# Substitutions in a minibinder against a DUF4890 protein

The site on this DUF4890 domain-containing protein from Weeksellaceae is mostly helical, with charged side chains lying among methionines and leucines. The chemical problem is to cover nonpolar surface without paying too much for stripping water from the charges beside it.

Target sequence: MKKFIIAALLSVGTYAVAQQTPSMPERKAMMEQKKAEMERARAVKQQQHLAEMQKSLNLTEQQMNKIRVMQQRQMEERKAQLEKNREMQKDRLQAMKLKQQQKEAEMKSILTPEQFAKWQENRQKMMAQRQAKMRSSAEGMKMKRHGMHKKMDLQKKP

The starting binder has 64 residues in three helices: MTTYERLFKEGALELIAEYKSQKDPDTAAIIFNYSLESALDIAKINGVSEELVYDVFLKEVILN

Predicted structure:
């Protein structure tokens, strides 16, 4: 990754090339700016919804404050649940990685270096083929579902 | 790019596609943050550089 940034800078005869490949600090700053922009948009939409609710229900200021607190709590709970999901997936991935490393170590002790290298290459090709087949299967299922709706003639079904 | 990095990039693009499908700003903001942090976790576990993560997200979300 650092090589891509360095290569762009080493292509260096023009400032346009350097500007086309932001540094890692600049990439992180742009990502943080994007997060902040999305949070601002969320807050604006939420405030508009609250204003509409206040007008429709004739809410007092005290009721509005309680609703704001409730909505903030609900958002924090959603973020916390996603964080828990992320940690659980991280733990599962780490366990899978350790299993793969153990299998590789065992194969390395059994195989010659040339056989081991070929085994790794074949394994990587197999994983790529499975992922590609899973995508083709998902696309085929979408086409089957679309065709089924068309064949049934009953597009006005519930 | 290694086969692992290629498979990782394809997974990151799927996370980004889910984010882009969100029309509700509340959901979109939360999913974006989750997707980026999840991709960073996965990259660290698999020894993929975080630079690949930011490169993919930058190109697909900010520069696109």
């Amino acid at each position: 990754m650092k090589k891509f940034i360095i290569a762009a800078l080493l292509s260096v005869g023009t400032y346009a090339v350097a500007q086309q490949t932001p540094s890692m600090p600049e990439r992180k700053a742009m990502m943080e700016q994007k997060k902040a922009e999305m949070e601002r948009a969320r807050a604006v939409k939420q405030q508009q919804h609250l204003a509409e609710m206040q007008k429709s229900l004739n809410l007092t200021e005290q009721q509005m404050n309680k609703i704001r607190v409730m909505q903030q709590r609900q958002m924090e709970e959603r973020k916390a649940q996603l964080e828990k999901n992320r940690e659980m997936q991280k733990d599962r991935l780490q366990a899978m990685k350790l299993k793969q490393q153990q299998k590789e170590a065992e194969m390395k002790s059994i195989l010659t270096p040339e056989q081991f290298a070929k085994w790794q290459e074949n394994r990587q090709k197999m994983m790529a083929q499975r992922q590609a087949k899973m995508r083709s299967s998902a696309e085929g299922m979408k086409m089957k579902r679309h065709g089924m709706h068309k064949k049934m003639d009953l597009q006005k079904k519930p | 790019m290694t086969t692992y990095e290629r498979l990782f990039k394809e997974g990151a693009l799927e996370l980004i596609a889910e984010y882009k499908s969100q029309k509700d700003p509340d959901t979109a903001a939360i999913i974006f943050n989750y997707s980026l942090e999840s991709a960073l976790d996965i990259a660290k576990i698999n020894g993929v550089s975080e630079e690949l993560v930011y490169d993919v997200f930058l190109k697909e979300v900010i520069l696109n």

All structures and changes in binding described here come from computation, not measurement. Each variant is made from, and compared with, the best design so far, called the working design.

## 1. Position 10

Q: What does E to F at position 10, in the binder's first helix, do?

A: Predicted affinity is about the same, so E10 stays. Glutamate forms a salt bridge with target R135, while phenylalanine, in a shifted pose, lies against target Q131, M134 and R135. Broader packing may offset the lost charge pair.

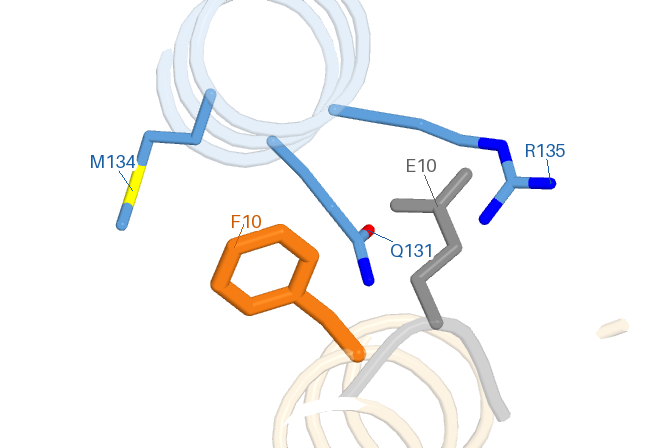
E to F at position 10, with the old side chain gray, the new one orange, and target Q131, M134 and R135 blue. Here and below, any dashes link polar atoms that lie close in one sampled model; some don't hold up in repeat predictions, and the text doesn't count them.

## 2. Position 49

Q: How does S to Y at position 49, in a loop, fare?

A: It scores far below the working design and is dropped. S49 has no lasting contact with the target, and the variant cannot be placed reliably, so contacts do not explain the result.

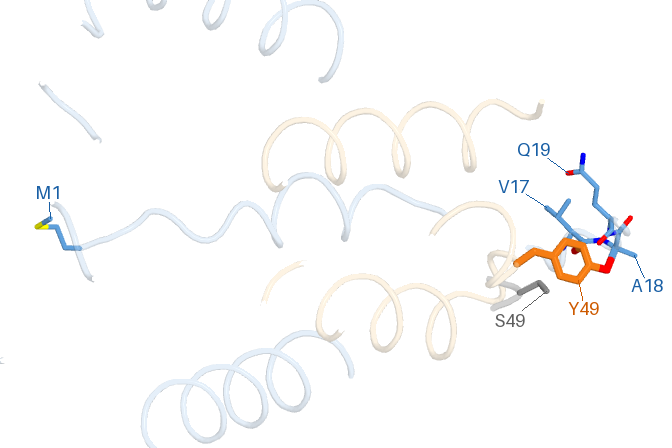
S to Y at position 49, with target M1, V17, A18 and Q19.

## 3. Positions 5 and 58

Q: What follows from E to Q at position 5 together with L to F at position 58?

A: The pair is predicted to destabilize the complex greatly, leaving no dependable pose. E5 makes no steady contact, whereas L58, in the third helix, rests against target P22, M30 and M31. A ring might crowd that patch, but neither substitution is tested alone.

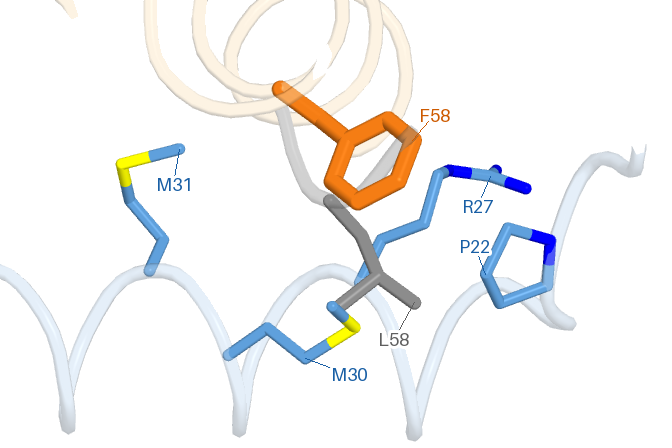
L to F at position 58, with target P22, R27, M30 and M31.

## 4. Position 41

Q: What is the effect of D to A at position 41, in the second helix?

A: Predicted affinity is far lower, and the binder's placement becomes uncertain. D41 forms a salt bridge with target R86 and touches target K90. Alanine has no charge to offer them, which probably explains the loss.

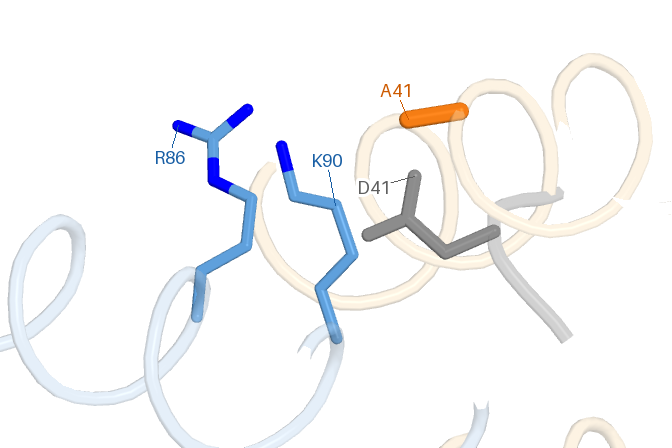
D to A at position 41, with target R86 and K90.

## 5. Position 45

Q: How does I to K at position 45, in the second helix, compare?

A: It is expected to hurt badly, and no reliable pose emerges. I45 nestles among target K90, L93, Q94 and K97. Lysine would replace a compact nonpolar contact with a positive charge that these lysines are likely to repel.

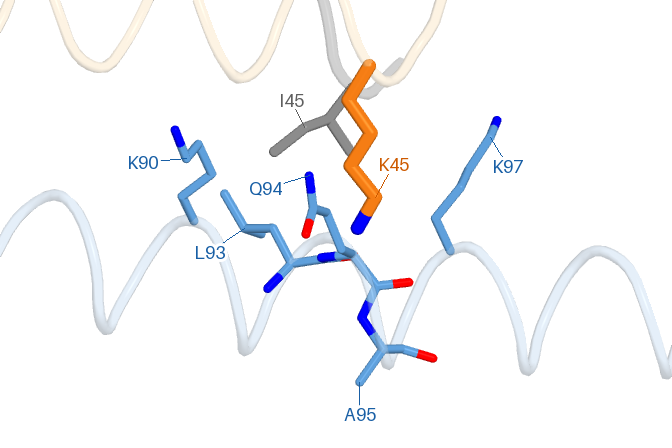
I to K at position 45, laid onto the earlier design's pose, with target K90, L93, Q94 and K97.

## 6. Position 30

Q: What does I to D at position 30, in the second helix, do?

A: Predicted affinity is higher, and this variant becomes the working design. I30 lies against target R78 and L82. Aspartate instead forms salt bridges with target R42 and R78 and touches K79, apparently outweighing repulsion from nearby target E39. As the pose shifts, binder D26 trades its salt bridge with R42 for backbone hydrogen bonds to both arginines.

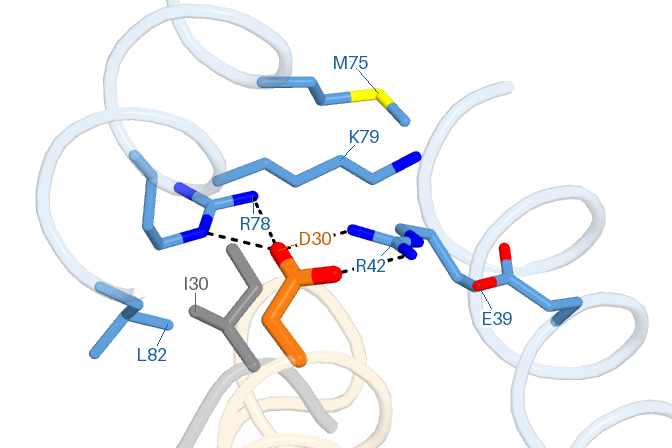
I to D at position 30, with target E39, R42, R78, K79 and L82.

## 7. Position 3

Q: How does T to Y at position 3, in the first helix, fare?

A: It scores above the working design and is carried forward. Threonine touches target Q124, while tyrosine reaches target R123 and M127, whose long side chains plausibly suit a broad ring. The pose shifts, and binder Y4 gains a hydrogen bond to target E104, which may contribute.

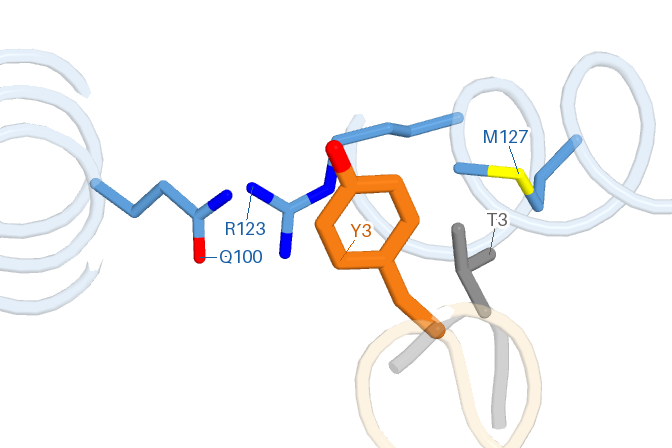
T to Y at position 3, the old binder laid onto the new pose, with target Q100, R123 and M127.

## 8. Positions 26 and 45

Q: What follows from D to Q at loop position 26 together with I to L at position 45?

A: Predicted affinity is lower, so neither is kept. Q26 hydrogen-bonds to target Q46, giving up the backbone bonds to target R42 and R78. L45 makes a backbone hydrogen bond to target K97 but lacks isoleucine's packing. Either loss could be responsible.

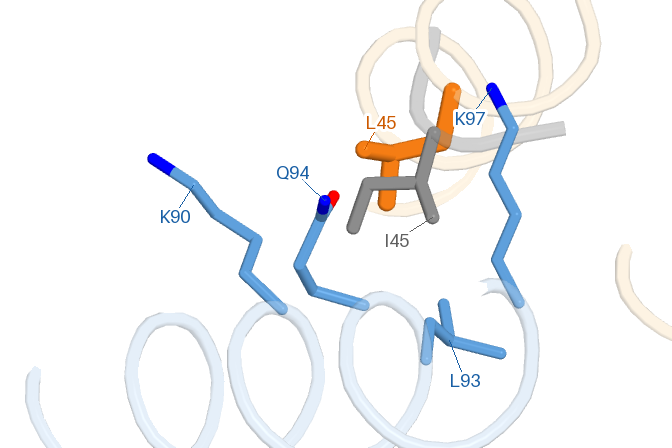
I to L at position 45, with target K90, L93, Q94 and K97.

## 9. Position 45

Q: What is the effect of I to D at position 45?

A: The variant scores far below the working design. The binder adopts a different pose, in which D45 pairs with target K45, leaving the patch around target L93. Since both charges fare poorly here, nonpolar packing seems to be what matters.

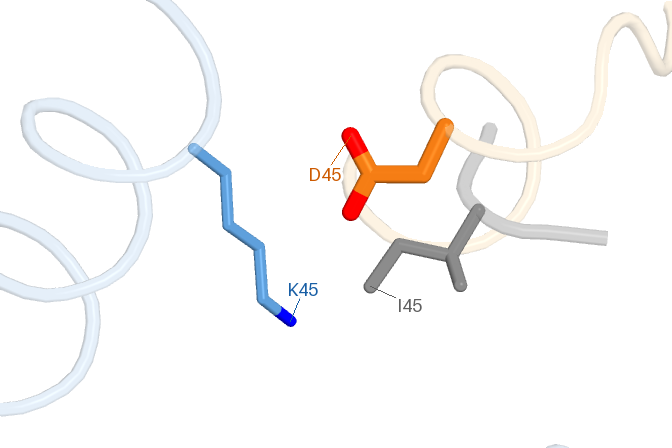
I to D at position 45, the old binder laid onto the new pose, with target K45.

## 10. Positions 41 and 54

Q: How do D to Y at position 41 and Y to W at position 54 fare together?

A: They are expected to hurt severely, and the pose is unresolved. Y41 removes the charge that pairs with target R86, and W54 enlarges a ring seated among target M24, R27, K28 and M31. Variant 4 makes the lost charge a suspect, but the effects cannot be separated.

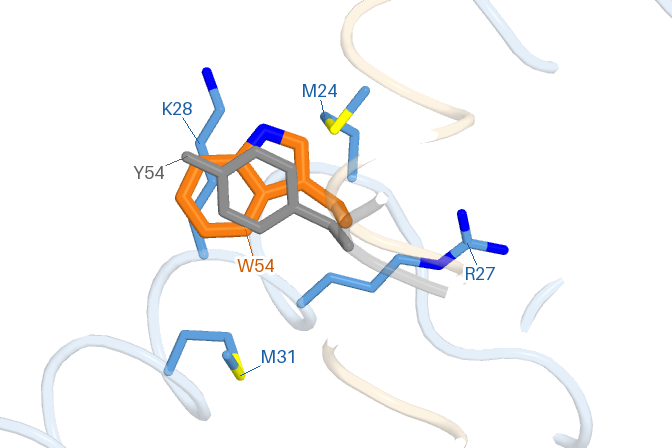
Y to W at position 54, with target M24, R27, K28 and M31.

## 11. Position 54

Q: What does Y to I at position 54, in the third helix, do?

A: Predicted affinity is much lower. Isoleucine still touches target M24 and R27 but loses K28 and M31, suggesting that it is too short to span the patch. The pose shifts, and binder N33 loses its hydrogen bond to target K35.

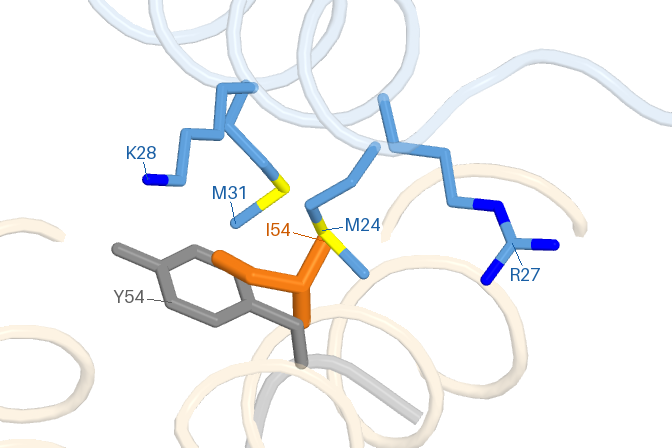
Y to I at position 54, with target M24, R27, K28 and M31.

## 12. Position 55

Q: How does D to E at position 55, in the third helix, compare?

A: It is predicted to destabilize the complex greatly. D55 forms a salt bridge with target R27, whereas glutamate, in a shifted pose, only grazes target Y15 and R27. The charge is unchanged, so the extra methylene probably spoils the geometry.

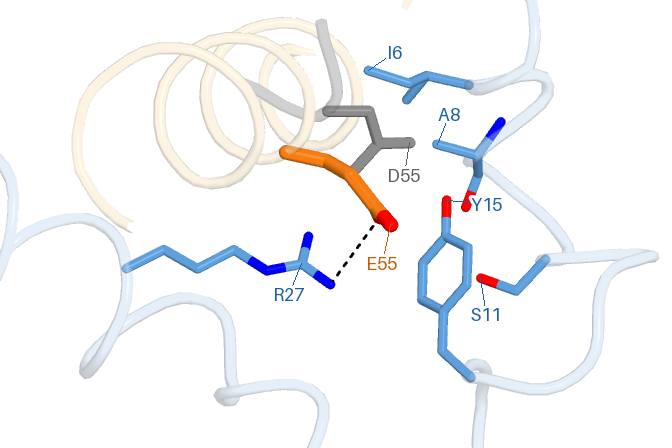
D to E at position 55, with target residues including Y15 and R27.

## 13. Position 26

Q: What follows from D to K at position 26?

A: This variant scores below the working design. Lysine keeps the backbone hydrogen bond to target R78, loses the one to target R42, and lies against target K45. Together with variant 8, this suggests that these basic surroundings prefer aspartate.

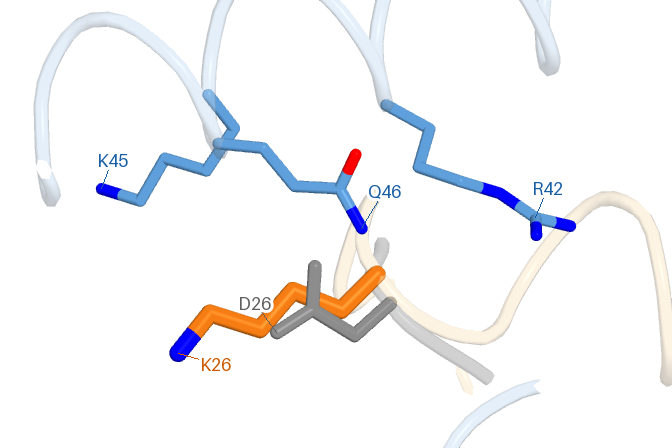
D to K at position 26, with target R42, K45 and Q46.

## 14. Position 10

Q: What is the effect of E to P at position 10?

A: It is expected to hurt. E10 now touches target M134, while proline finds no steady partner, and binder Y3, Y4 and R6 also lose contacts. Lacking a backbone NH, proline may distort the first helix.

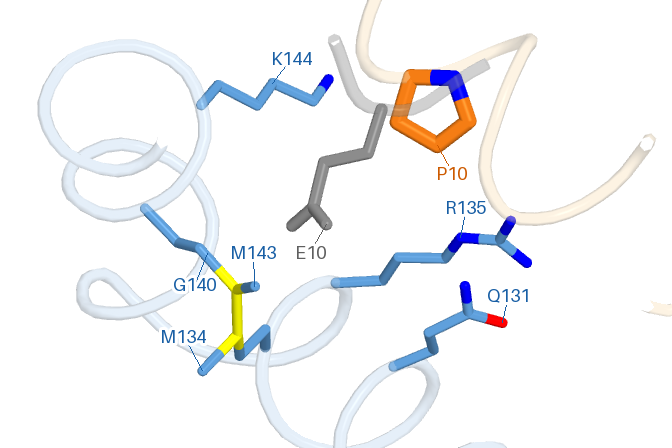
E to P at position 10, with target residues including Q131, M134 and R135.

## 15. Position 10

Q: How does E to R at position 10 fare?

A: Predicted affinity is lower. The contact moves from target M134 to Q131, which alone explains little. Uncharged phenylalanine is tolerated in the starting design, so the cost may come from adding positive charge beside an arginine-bearing target helix.

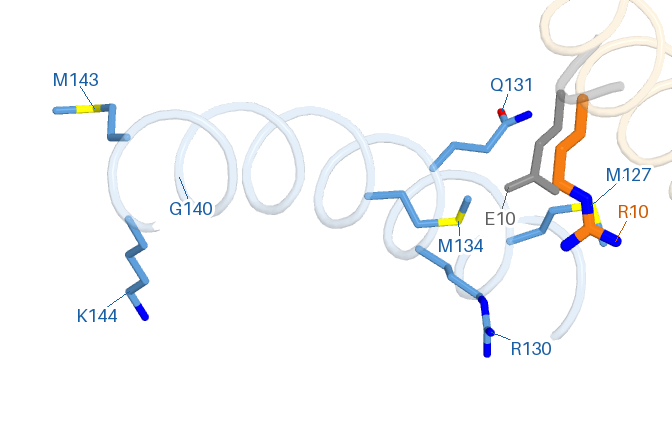
E to R at position 10, with target residues including M127, R130, Q131 and M134.

## 16. Position 25

Q: What does P to E at position 25, in a loop, do?

A: It scores below the working design. Both residues rest against target K45, and glutamate gains no salt bridge. The pose shifts and binder Y3, Y4 and R6 lose contacts, so proline's rigidity may help orient the binder.

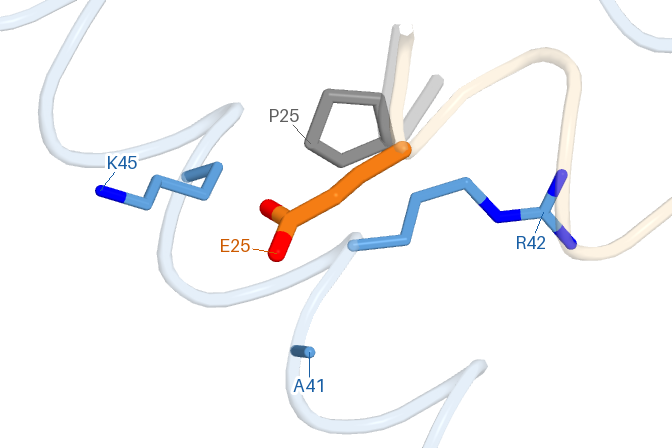
P to E at position 25, with target A41, R42 and K45.

## 17. Position 19

Q: How does Y to R at position 19, in the first helix, compare?

A: Predicted affinity is far lower. Tyrosine covers target M38, while arginine makes no lasting contact, and in the shifted pose binder I31 leaves target L82. A ring likely suits the nonpolar methionine better than a charged group does.

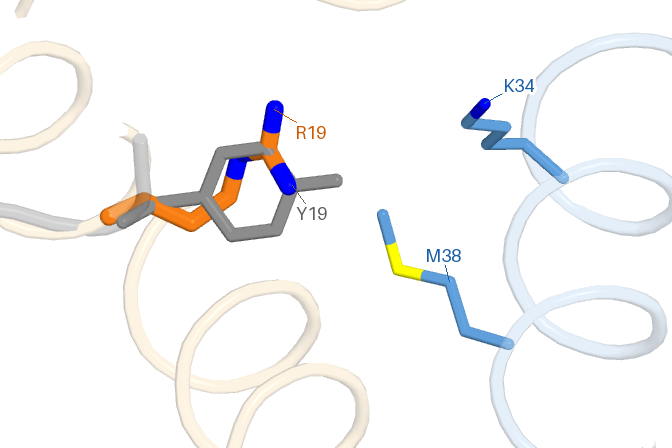
Y to R at position 19, with target K34 and M38.

## 18. Positions 11 and 46

Q: What follows from G to E at position 11 together with N to L at position 46?

A: The pair is predicted to stabilize the complex, and both are kept. G11, in the first helix, has no steady contact, and N46, in the second, only brushes target K97. Now E11 forms a salt bridge with target R92, and both new side chains meet target L93. Charge pairing and nonpolar burial may both help, though their shares are unknown.

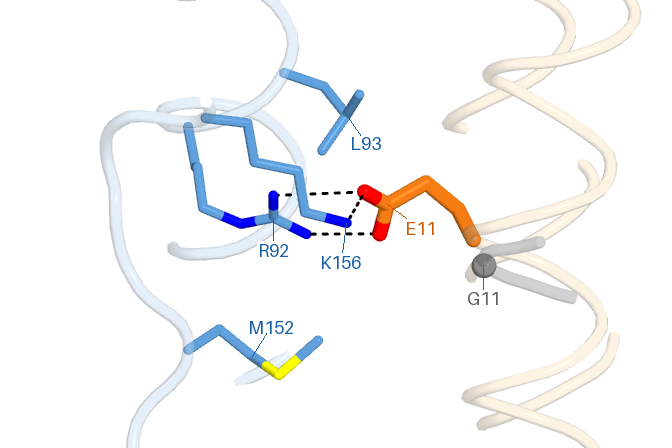
G to E at position 11, with target R92, L93, M152 and K156.

## What the target wants from a binder

Variant 18 is the best overall and scores far above the start. It carries I to D at position 30, T to Y at position 3, G to E at position 11 and N to L at position 46.

Final sequence: MTYYERLFKEEALELIAEYKSQKDPDTAADIFNYSLESALDIAKILGVSEELVYDVFLKEVILN

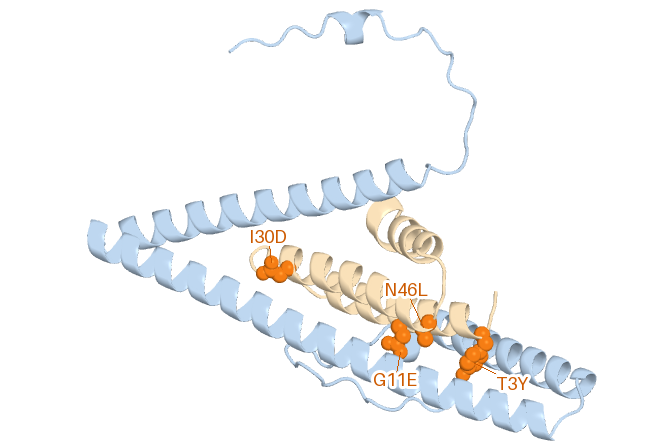
The whole final complex, with the target pale blue, the binder pale orange, and side chains that differ from the start as orange spheres.

The predictions favor acidic side chains placed to meet the target's arginines: binder D30 with R42 and R78, binder D41 with R86, and binder D55 with R27. They also favor keeping P25 and D26 in the binder's loop.

Elsewhere they favor aromatic rings at binder positions 3, 19 and 54, against target methionines, and nonpolar isoleucine at position 45, beside target L93. Binder E11 and L46 join that patch and are supported only as a pair.

The predictions argue against positive charge at positions 10, 19, 26 and 45, proline at 10 and tyrosine at 49. Negative charge is no general remedy: aspartate at 45 and glutamate at 25 or 55 all lower predicted affinity. An acid appears to help where its length fits a partner and it displaces no essential packing.